# Fitting a helical minibinder to MraZ

We start with an 81-residue minibinder that lays two helices against its target, the transcriptional regulator MraZ from Clostridium acetobutylicum. None of these binders has been made or tested; all structures and binding effects are computed predictions.

Target sequence: MFIGEYNHALDTKNRIIIPSKFREELGDNFILTKGLDGCLYVYPLGEWKVLEEKLKKLPLTNHNARAFVRFFFSGANEVSLDKQGRVLVPQNLIEYASINKEIISIGVSTRIEIWSKEKWVEYNESSVDMNAIAEKMSELGI

Starting binder: GNEEEEEEAEELLEEAEDLMAIFEFLAEMYMEDLRLLYEYLRRESANEEEGIRYFMRILRSAFRTLLRFYEAIMEILARAQ

Here is the predicted structure of the unmutated complex.
């Protein structure tokens, strides 16, 4: 279970600190990949296998489903912590997430999300009308 | 209608079904995440108000993504009519 928000920075060698509270459950080797909405996702290997199995159930006969699956796999990297609890972030993921310097790591139950601090602030300042969302979800029968 | 109109409508419906499969995948993933998070915060949070705010932030993020797919699906279905 990953919970909490932690502020860190990308260092000059493109490494970030994984919050110490997340490290035991994350393990020494884990998956770093593209996240939805322009963040990065971090998964323990076990949780990645669960996601991978669910992704394989999508109807790959259609190009949108194939593109969606490719989105997760094309950016996926098996990475490891160094002795200081840091992970090297590939350049293509830094660019995808628009990370300049400051980052925020967020626990979301089964995964960690890594955001540019600027994008996270902008993302949370966006207006979201929970009543409007609930109404639209009711229209879908969810 | 003519064969071209029927073929276009069938392609739009297929695209909508594809997006719906992705929507269902995301909805299921987010609901599992939110359920686990809610149960943890209910049992473990010493600060109920801070836990609720944290949960609402994650919930809002999930619904924002689902809404984008909903709107895309509805737009496609409107064009298929």
């Amino acid at each position: 279970m990953f919970i909490g928000e932690y502020n860190h920075a990308l260092d000059t060698k493109n490494r970030i600190i994984i919050p110490s509270k997340f490290r035991e459950e994350l393990g020494d080797n884990f998956i770093l990949t593209k996240g939805l909405d322009g963040c990065l996702y971090v998964y323990p290997l076990g949780e990645w296998k669960v996601l991978e199995e669910k992704l394989k159930k999508l109807p790959l006969t259609n190009h949108n489903a194939r593109a969606f699956v490719r989105f997760f796999f094309s950016g996926a990297n098996e990475v490891s912590l160094d002795k200081q609890g840091r992970v090297l972030v590939p350049q293509n993921l830094i660019e995808y997430a628009s990370i300049n310097k400051e980052i925020i790591s967020i626990g979301v139950s089964t995964r960690i999300e890594i955001w540019s601090k600027e994008k996270w602030v902008e993302y949370n300042e966006s207006s979201v009308d929970m009543n409007a969302i609930a109404e639209k979800m009711s229209e879908l029968g969810i | 209608g003519n064969e071209e109109e029927e073929e276009e409508a069938e392609e739009l419906l297929e695209e909508a079904e594809d997006l719906m499969a992705i929507f269902e995948f995301l909805a299921e993933m987010y609901m599992e995440d939110l359920r686990l998070l809610y149960e943890y915060l209910r049992r473990e949070s010493a600060n109920e108000e801070e836990g609720i705010r944290y949960f609402m932030r994650i919930l809002r993020s999930a619904f924002r993504t689902l809404l984008r797919f909903y709107e895309a699906i509805m737009e496609i279905l409107a064009r298929a009519q």

On the binder's first helix, Ile22, Phe25 and Leu26 gather around target Phe68, while Asp33 pairs with target Arg111. The second helix anchors Tyr54 to the target backbone, forms salt bridges with target Glu5 and Asp37, and follows the target from Tyr123 to Leu140. Each trial modifies the best design so far, which we call the template.

## 1. R57E+R60Q+T65I

With R57E+R60Q+T65I, predicted binding is about the same. Binder position 57 trades its salt bridge with target Glu5 for a like-charge encounter, but binder Arg53 takes over the bridge, which may compensate. Binder Gln60 loses target Met130, and Ile65 replaces a hydrogen bond to target Asp37 with packing.

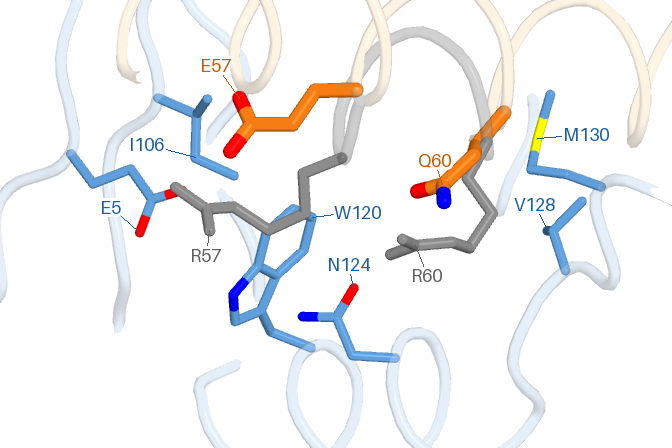
R57E and R60Q near target Glu5, Val128 and Met130, with old side chains gray, new ones orange and target residues blue. These views use one predicted model apiece and draw its polar contacts as dashes; the text goes by what most predictions agree on, which may be fewer bonds.

## 2. Y40K

Y40K has essentially no predicted effect. Like the tyrosine, the lysine rests against target Met1 and Ile3, suggesting that this contact needs no aromatic ring.

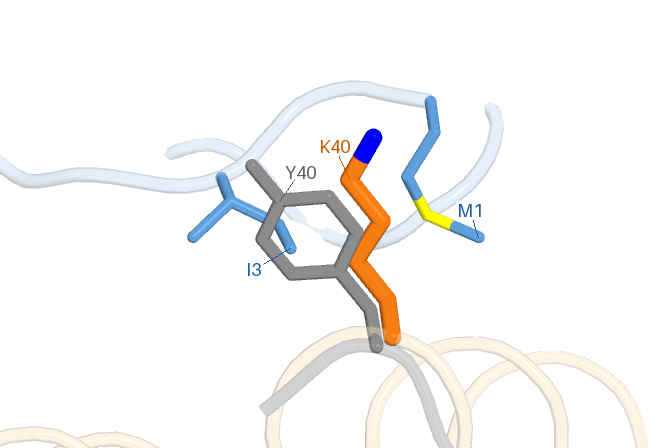
Y40K beside target Met1 and Ile3.

## 3. I22K+R57M+R64L

I22K+R57M+R64L is expected to reduce affinity. The original side chains supply packing against target Phe68, the bridge to target Glu5 and hydrogen bonds to target Tyr123 and Ser126. The variant cannot be placed reliably, so its contacts are unknown and we keep the starting design.

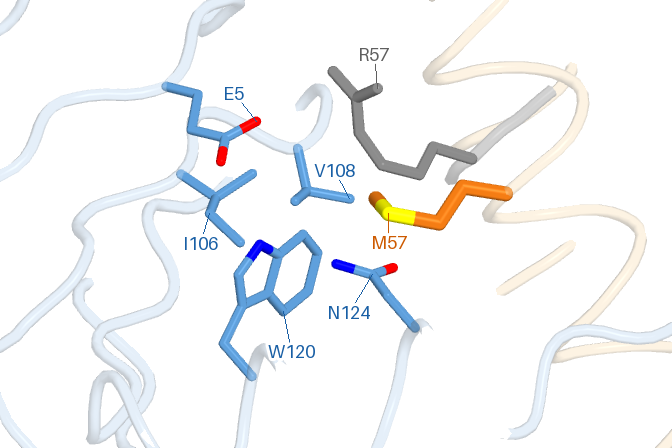
R57M near target Glu5, Trp120 and Asn124.

## 4. S61L

The S61L variant is predicted to bind more tightly and becomes the template. Serine reaches only target Tyr123, whereas leucine also meets target Trp115 and Trp120, and its backbone hydrogen-bonds to that tyrosine. A larger nonpolar side chain probably fills this aromatic pocket better.

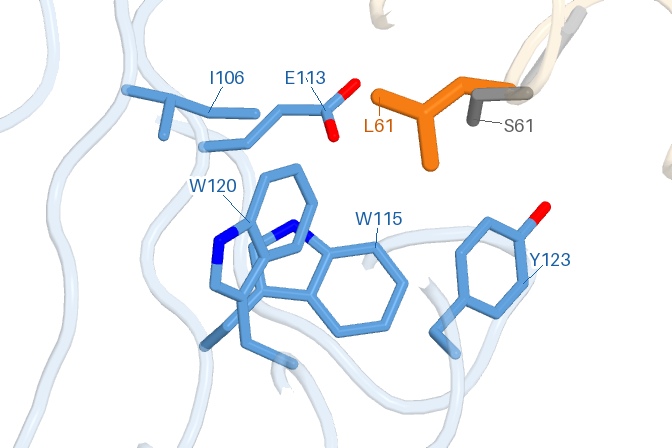
S61L among target Trp115, Trp120 and Tyr123.

## 5. L37K+R57L+L61F

Predicted binding is far weaker with L37K+R57L+L61F, and no dependable pose emerges. In the template, these positions contact target Ile3, Glu5 and the aromatic pocket, respectively. A charge on a nonpolar patch, a lost salt bridge or crowding could each contribute.

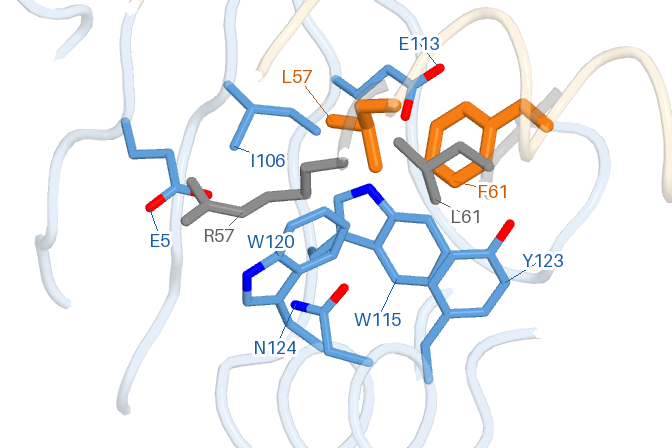
L61F and R57L near target Glu5, Trp115, Trp120 and Tyr123.

## 6. E14F+F63Y+R68M

E14F+F63Y+R68M leaves expected affinity roughly unchanged. Binder Phe14 makes fuller contact with target Asn62, Tyr63 keeps target Ile133 but loses Met130, and Met68 gives up the salt bridge to target Asp37. Gains and losses may cancel.

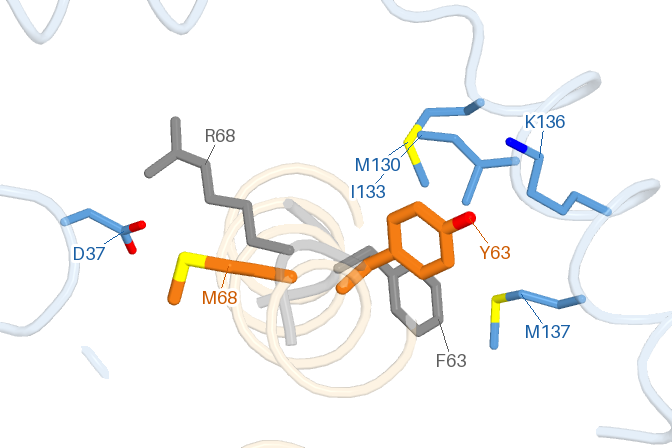
F63Y and R68M near target Asp37, Met130 and Ile133.

## 7. L61Y

The L61Y variant is expected to be a weaker binder. Tyrosine keeps leucine's aromatic neighbors and even adds a hydrogen bond to target Glu113, although binder Arg57 loses contact with target Trp120. Perhaps the bulky, polar ring fits the pocket less comfortably. Leucine stays.

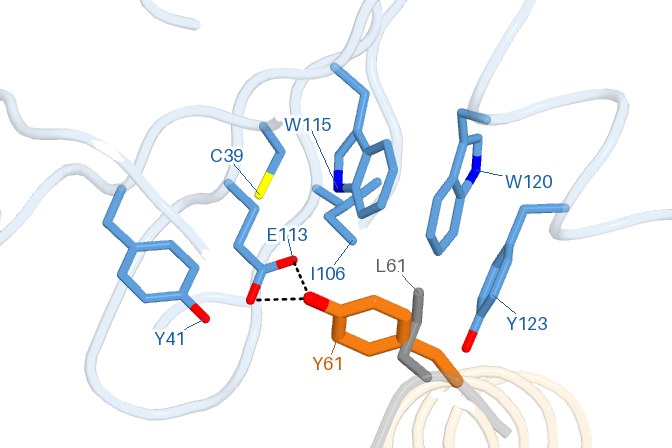
L61Y among target Glu113, Trp115, Trp120 and Tyr123.

## 8. L37I+L59K+R64K

The predicted effect of L37I+L59K+R64K is positive, and all three replacements enter the template. Binder Ile37 keeps target Ile3 and adds Val108 and Ser109. Meanwhile, binder Lys59 lets go of target Met130, and Lys64 touches target Tyr123 without arginine's hydrogen bonds in this model. The broader packing of isoleucine is a plausible cause, but it is not tested alone.

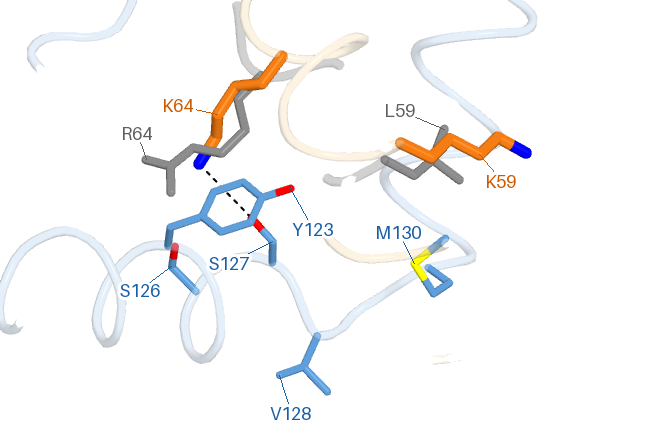
R64K and L59K near target Tyr123, Ser126 and Met130.

## 9. A21I+L36N+I52E

A21I+L36N+I52E is expected to enhance affinity, so we carry it forward. Binder Ile21 reaches target Pro59, where alanine only grazes nearby leucines. Binder Asn36 keeps target Met1 and adds a hydrogen bond to target Ser109. Position 52 makes no lasting contact before or after. Either new interaction could help, but we cannot divide the credit.

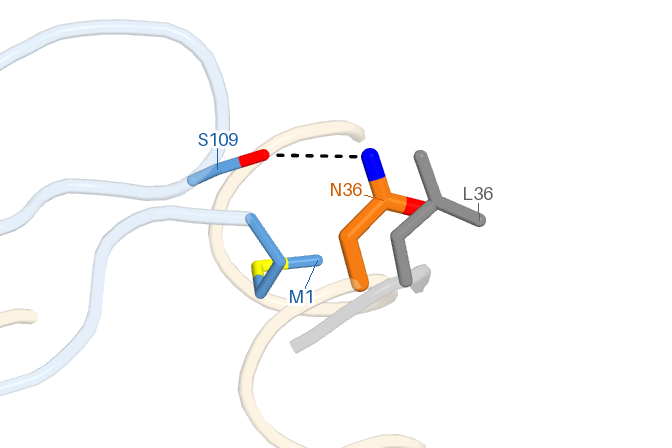
L36N beside target Met1 and Ser109.

## 10. D33S+R57F+K64Q

With D33S+R57F+K64Q, the design is predicted to bind much more weakly. The salt bridges to target Arg111 and Glu5 both disappear, leaving binder Ser33 and Phe57 scarcely in contact. Binder Gln64 hydrogen-bonds to target Tyr123 but lacks the bond to target Ser126 that lysine makes in the current template. Losing both charge pairs together may explain the large drop.

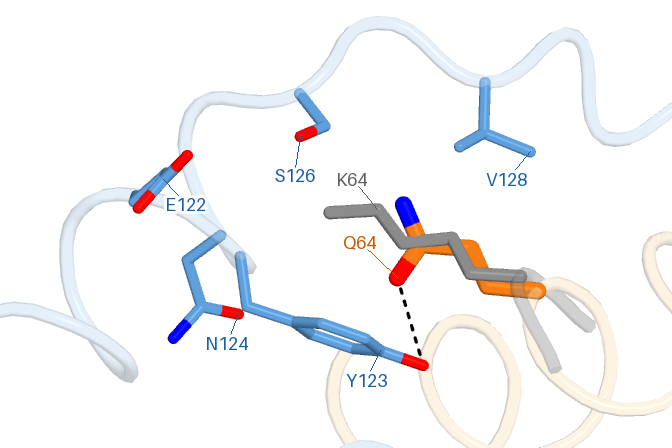
K64Q near target Tyr123, Ser126 and Val128.

## 11. E28Q

The predicted effect of E28Q is neutral. Neither glutamate nor glutamine engages the target consistently, so this charge appears to matter little.

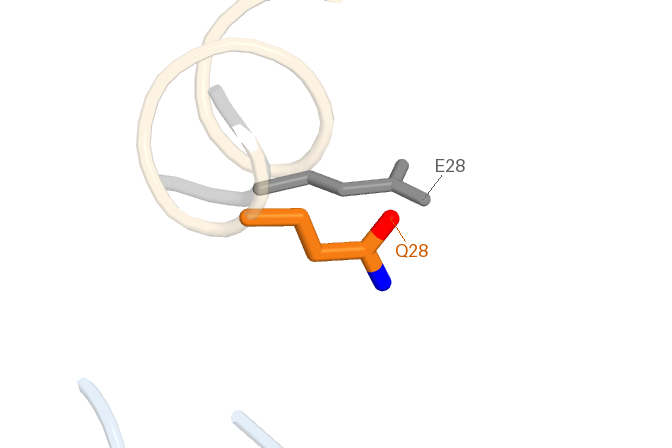
E28Q, with no target residue close enough to show.

## 12. I22V

The I22V variant is predicted to bind about as well as the template. Valine is one carbon smaller yet still meets target Asn64, Ala65 and Phe68, so either branched side chain seems adequate.

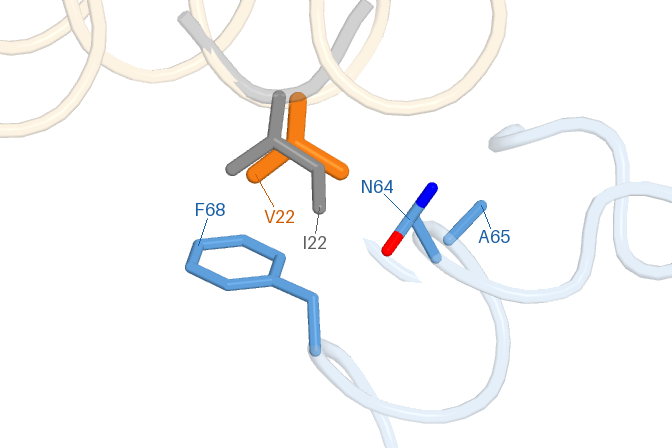
I22V beside target Asn64, Ala65 and Phe68.

## 13. K64H

Expected affinity holds steady with K64H. Histidine gives up lysine's contacts with target Tyr123, Ser126 and Val128, while binder Arg60 settles against that tyrosine. The lysine's hydrogen bonds seem dispensable, or are compensated.

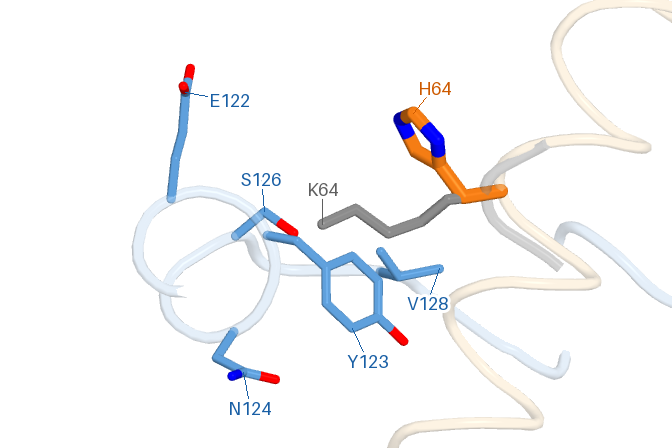
K64H near target Tyr123, Ser126 and Val128.

## 14. E24L

E24L makes little difference to predicted binding. Both side chains lie against target Ile142, and glutamate's carbon stem may already provide the useful packing.

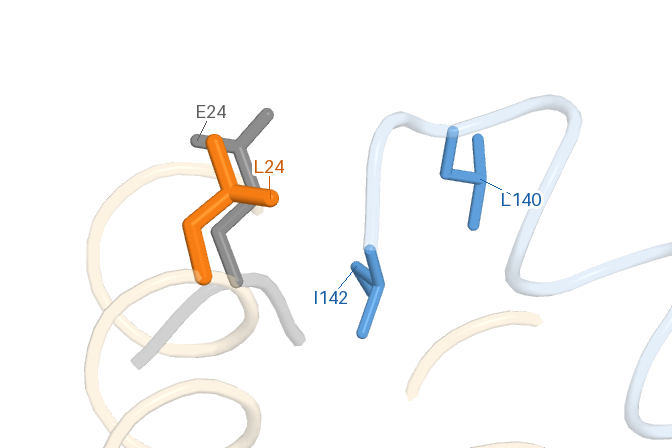
E24L beside target Leu140 and Ile142.

## 15. D18A

D18A is expected to give a comparable binder. Alanine still touches target Asn62 but loses the hydrogen bond to it, along with the contact to target Asn64. Competition from water may make that bond worth little.

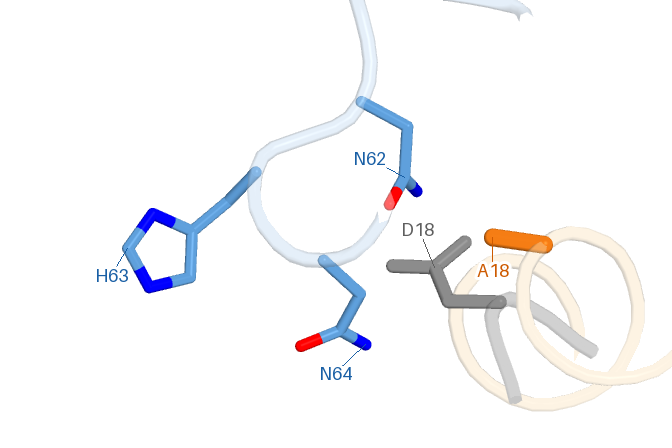
D18A near target Asn62, His63 and Asn64.

## 16. Y70E

With Y70E, predicted affinity stays level. Glutamate exchanges a hydrogen bond to target Glu139 for a salt bridge with target Lys136 and still touches Leu140. It looks like an even trade, and the template keeps tyrosine.

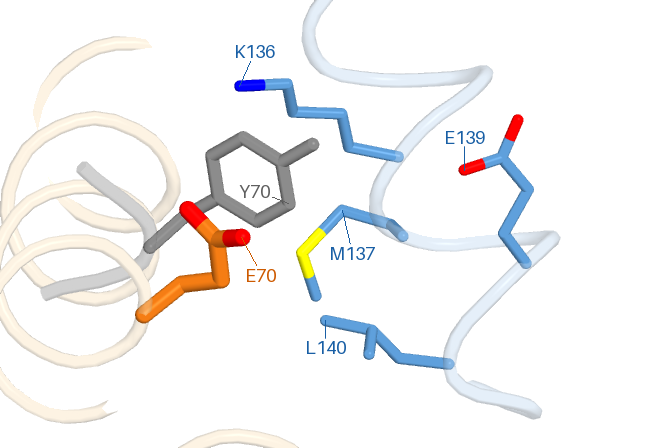
Y70E near target Lys136, Glu139 and Leu140.

## 17. F23M

Predicted binding is stronger with F23M, which joins the template. Methionine keeps target Ile142 but loses Met137, while elsewhere binder Met56 gains target Met130. A flexible side chain may let this target loop settle better, though the local contacts do not explain the gain.

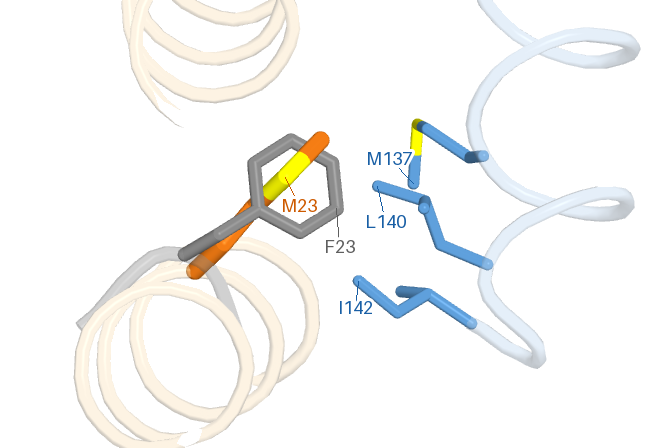
F23M near target Met137, Leu140 and Ile142.

## 18. K59A

K59A is expected to leave affinity much as it is. In this template lysine lies against target Met130, which alanine only brushes, so that contact probably contributes little.

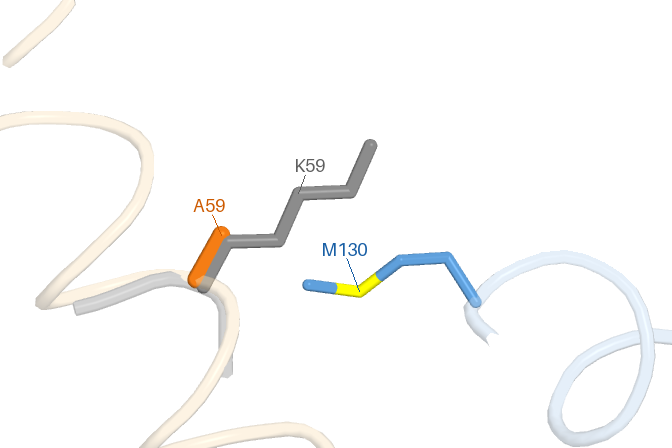
K59A beside target Met130.

## 19. I22R+I37V+L66R

The predicted effect of I22R+I37V+L66R is strongly negative, and the variant has no trustworthy placement. In the template, binder Ile22 meets target Leu60 and Phe68, Ile37 meets target Ile3, Val108 and Ser109, and Leu66 meets target Met137. Burying arginines against nonpolar surfaces is probably costly, although the smaller valine may also contribute.

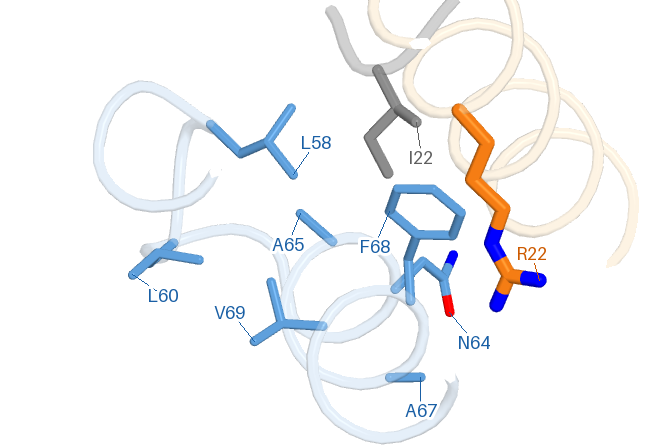
I22R near target Leu60, Ala65 and Phe68.

## The resulting design and what MraZ asks of a binder

The best design is the template from trial 17: GNEEEEEEAEELLEEAEDLMIIMEFLAEMYMEDLRNIYEYLRRESANEEEGERYFMRIKRLAFKTLLRFYEAIMEILARAQ

It carries A21I+F23M+L36N+L37I+I52E+L59K+S61L+R64K. Its interface is modelled with confidence, and it is expected to be a far stronger binder than the starting design.

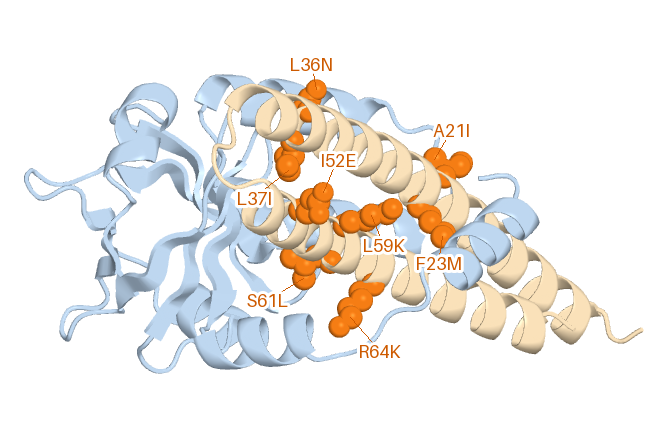
The final complex, with the target pale blue, the binder pale orange and side chains that differ from the start as orange spheres.

The predictions favor well-sized nonpolar side chains on both helices. The clearest cases, each tested alone, are binder Leu61, which outperforms serine and tyrosine beside target Trp115 and Tyr123, and binder Met23, which outperforms phenylalanine beside target Ile142. Binder Ile21, Ile22 and Phe25 cover the target's nonpolar patch between Leu51 and Phe68, with valine acceptable at 22. Binder Asn36 and Ile37 sit by target Met1 and Ile3; like Ile21, they are supported only as members of groups.

Around this packing, the predictions favor keeping an acid at binder position 33 for target Arg111 and an arginine within reach of target Glu5. Binder Tyr54 retains its hydrogen bonds to the target backbone, though no trial tests it. Binder positions 18, 24, 28, 40, 59, 64 and 70 each tolerate the single replacement tried there.

The predictions argue against tyrosine at binder position 61. On the less direct evidence of combined replacements, they also disfavor phenylalanine there, positive charges at the nonpolar positions 22, 37 and 66, and giving up the salt bridges at 33 and 57 together.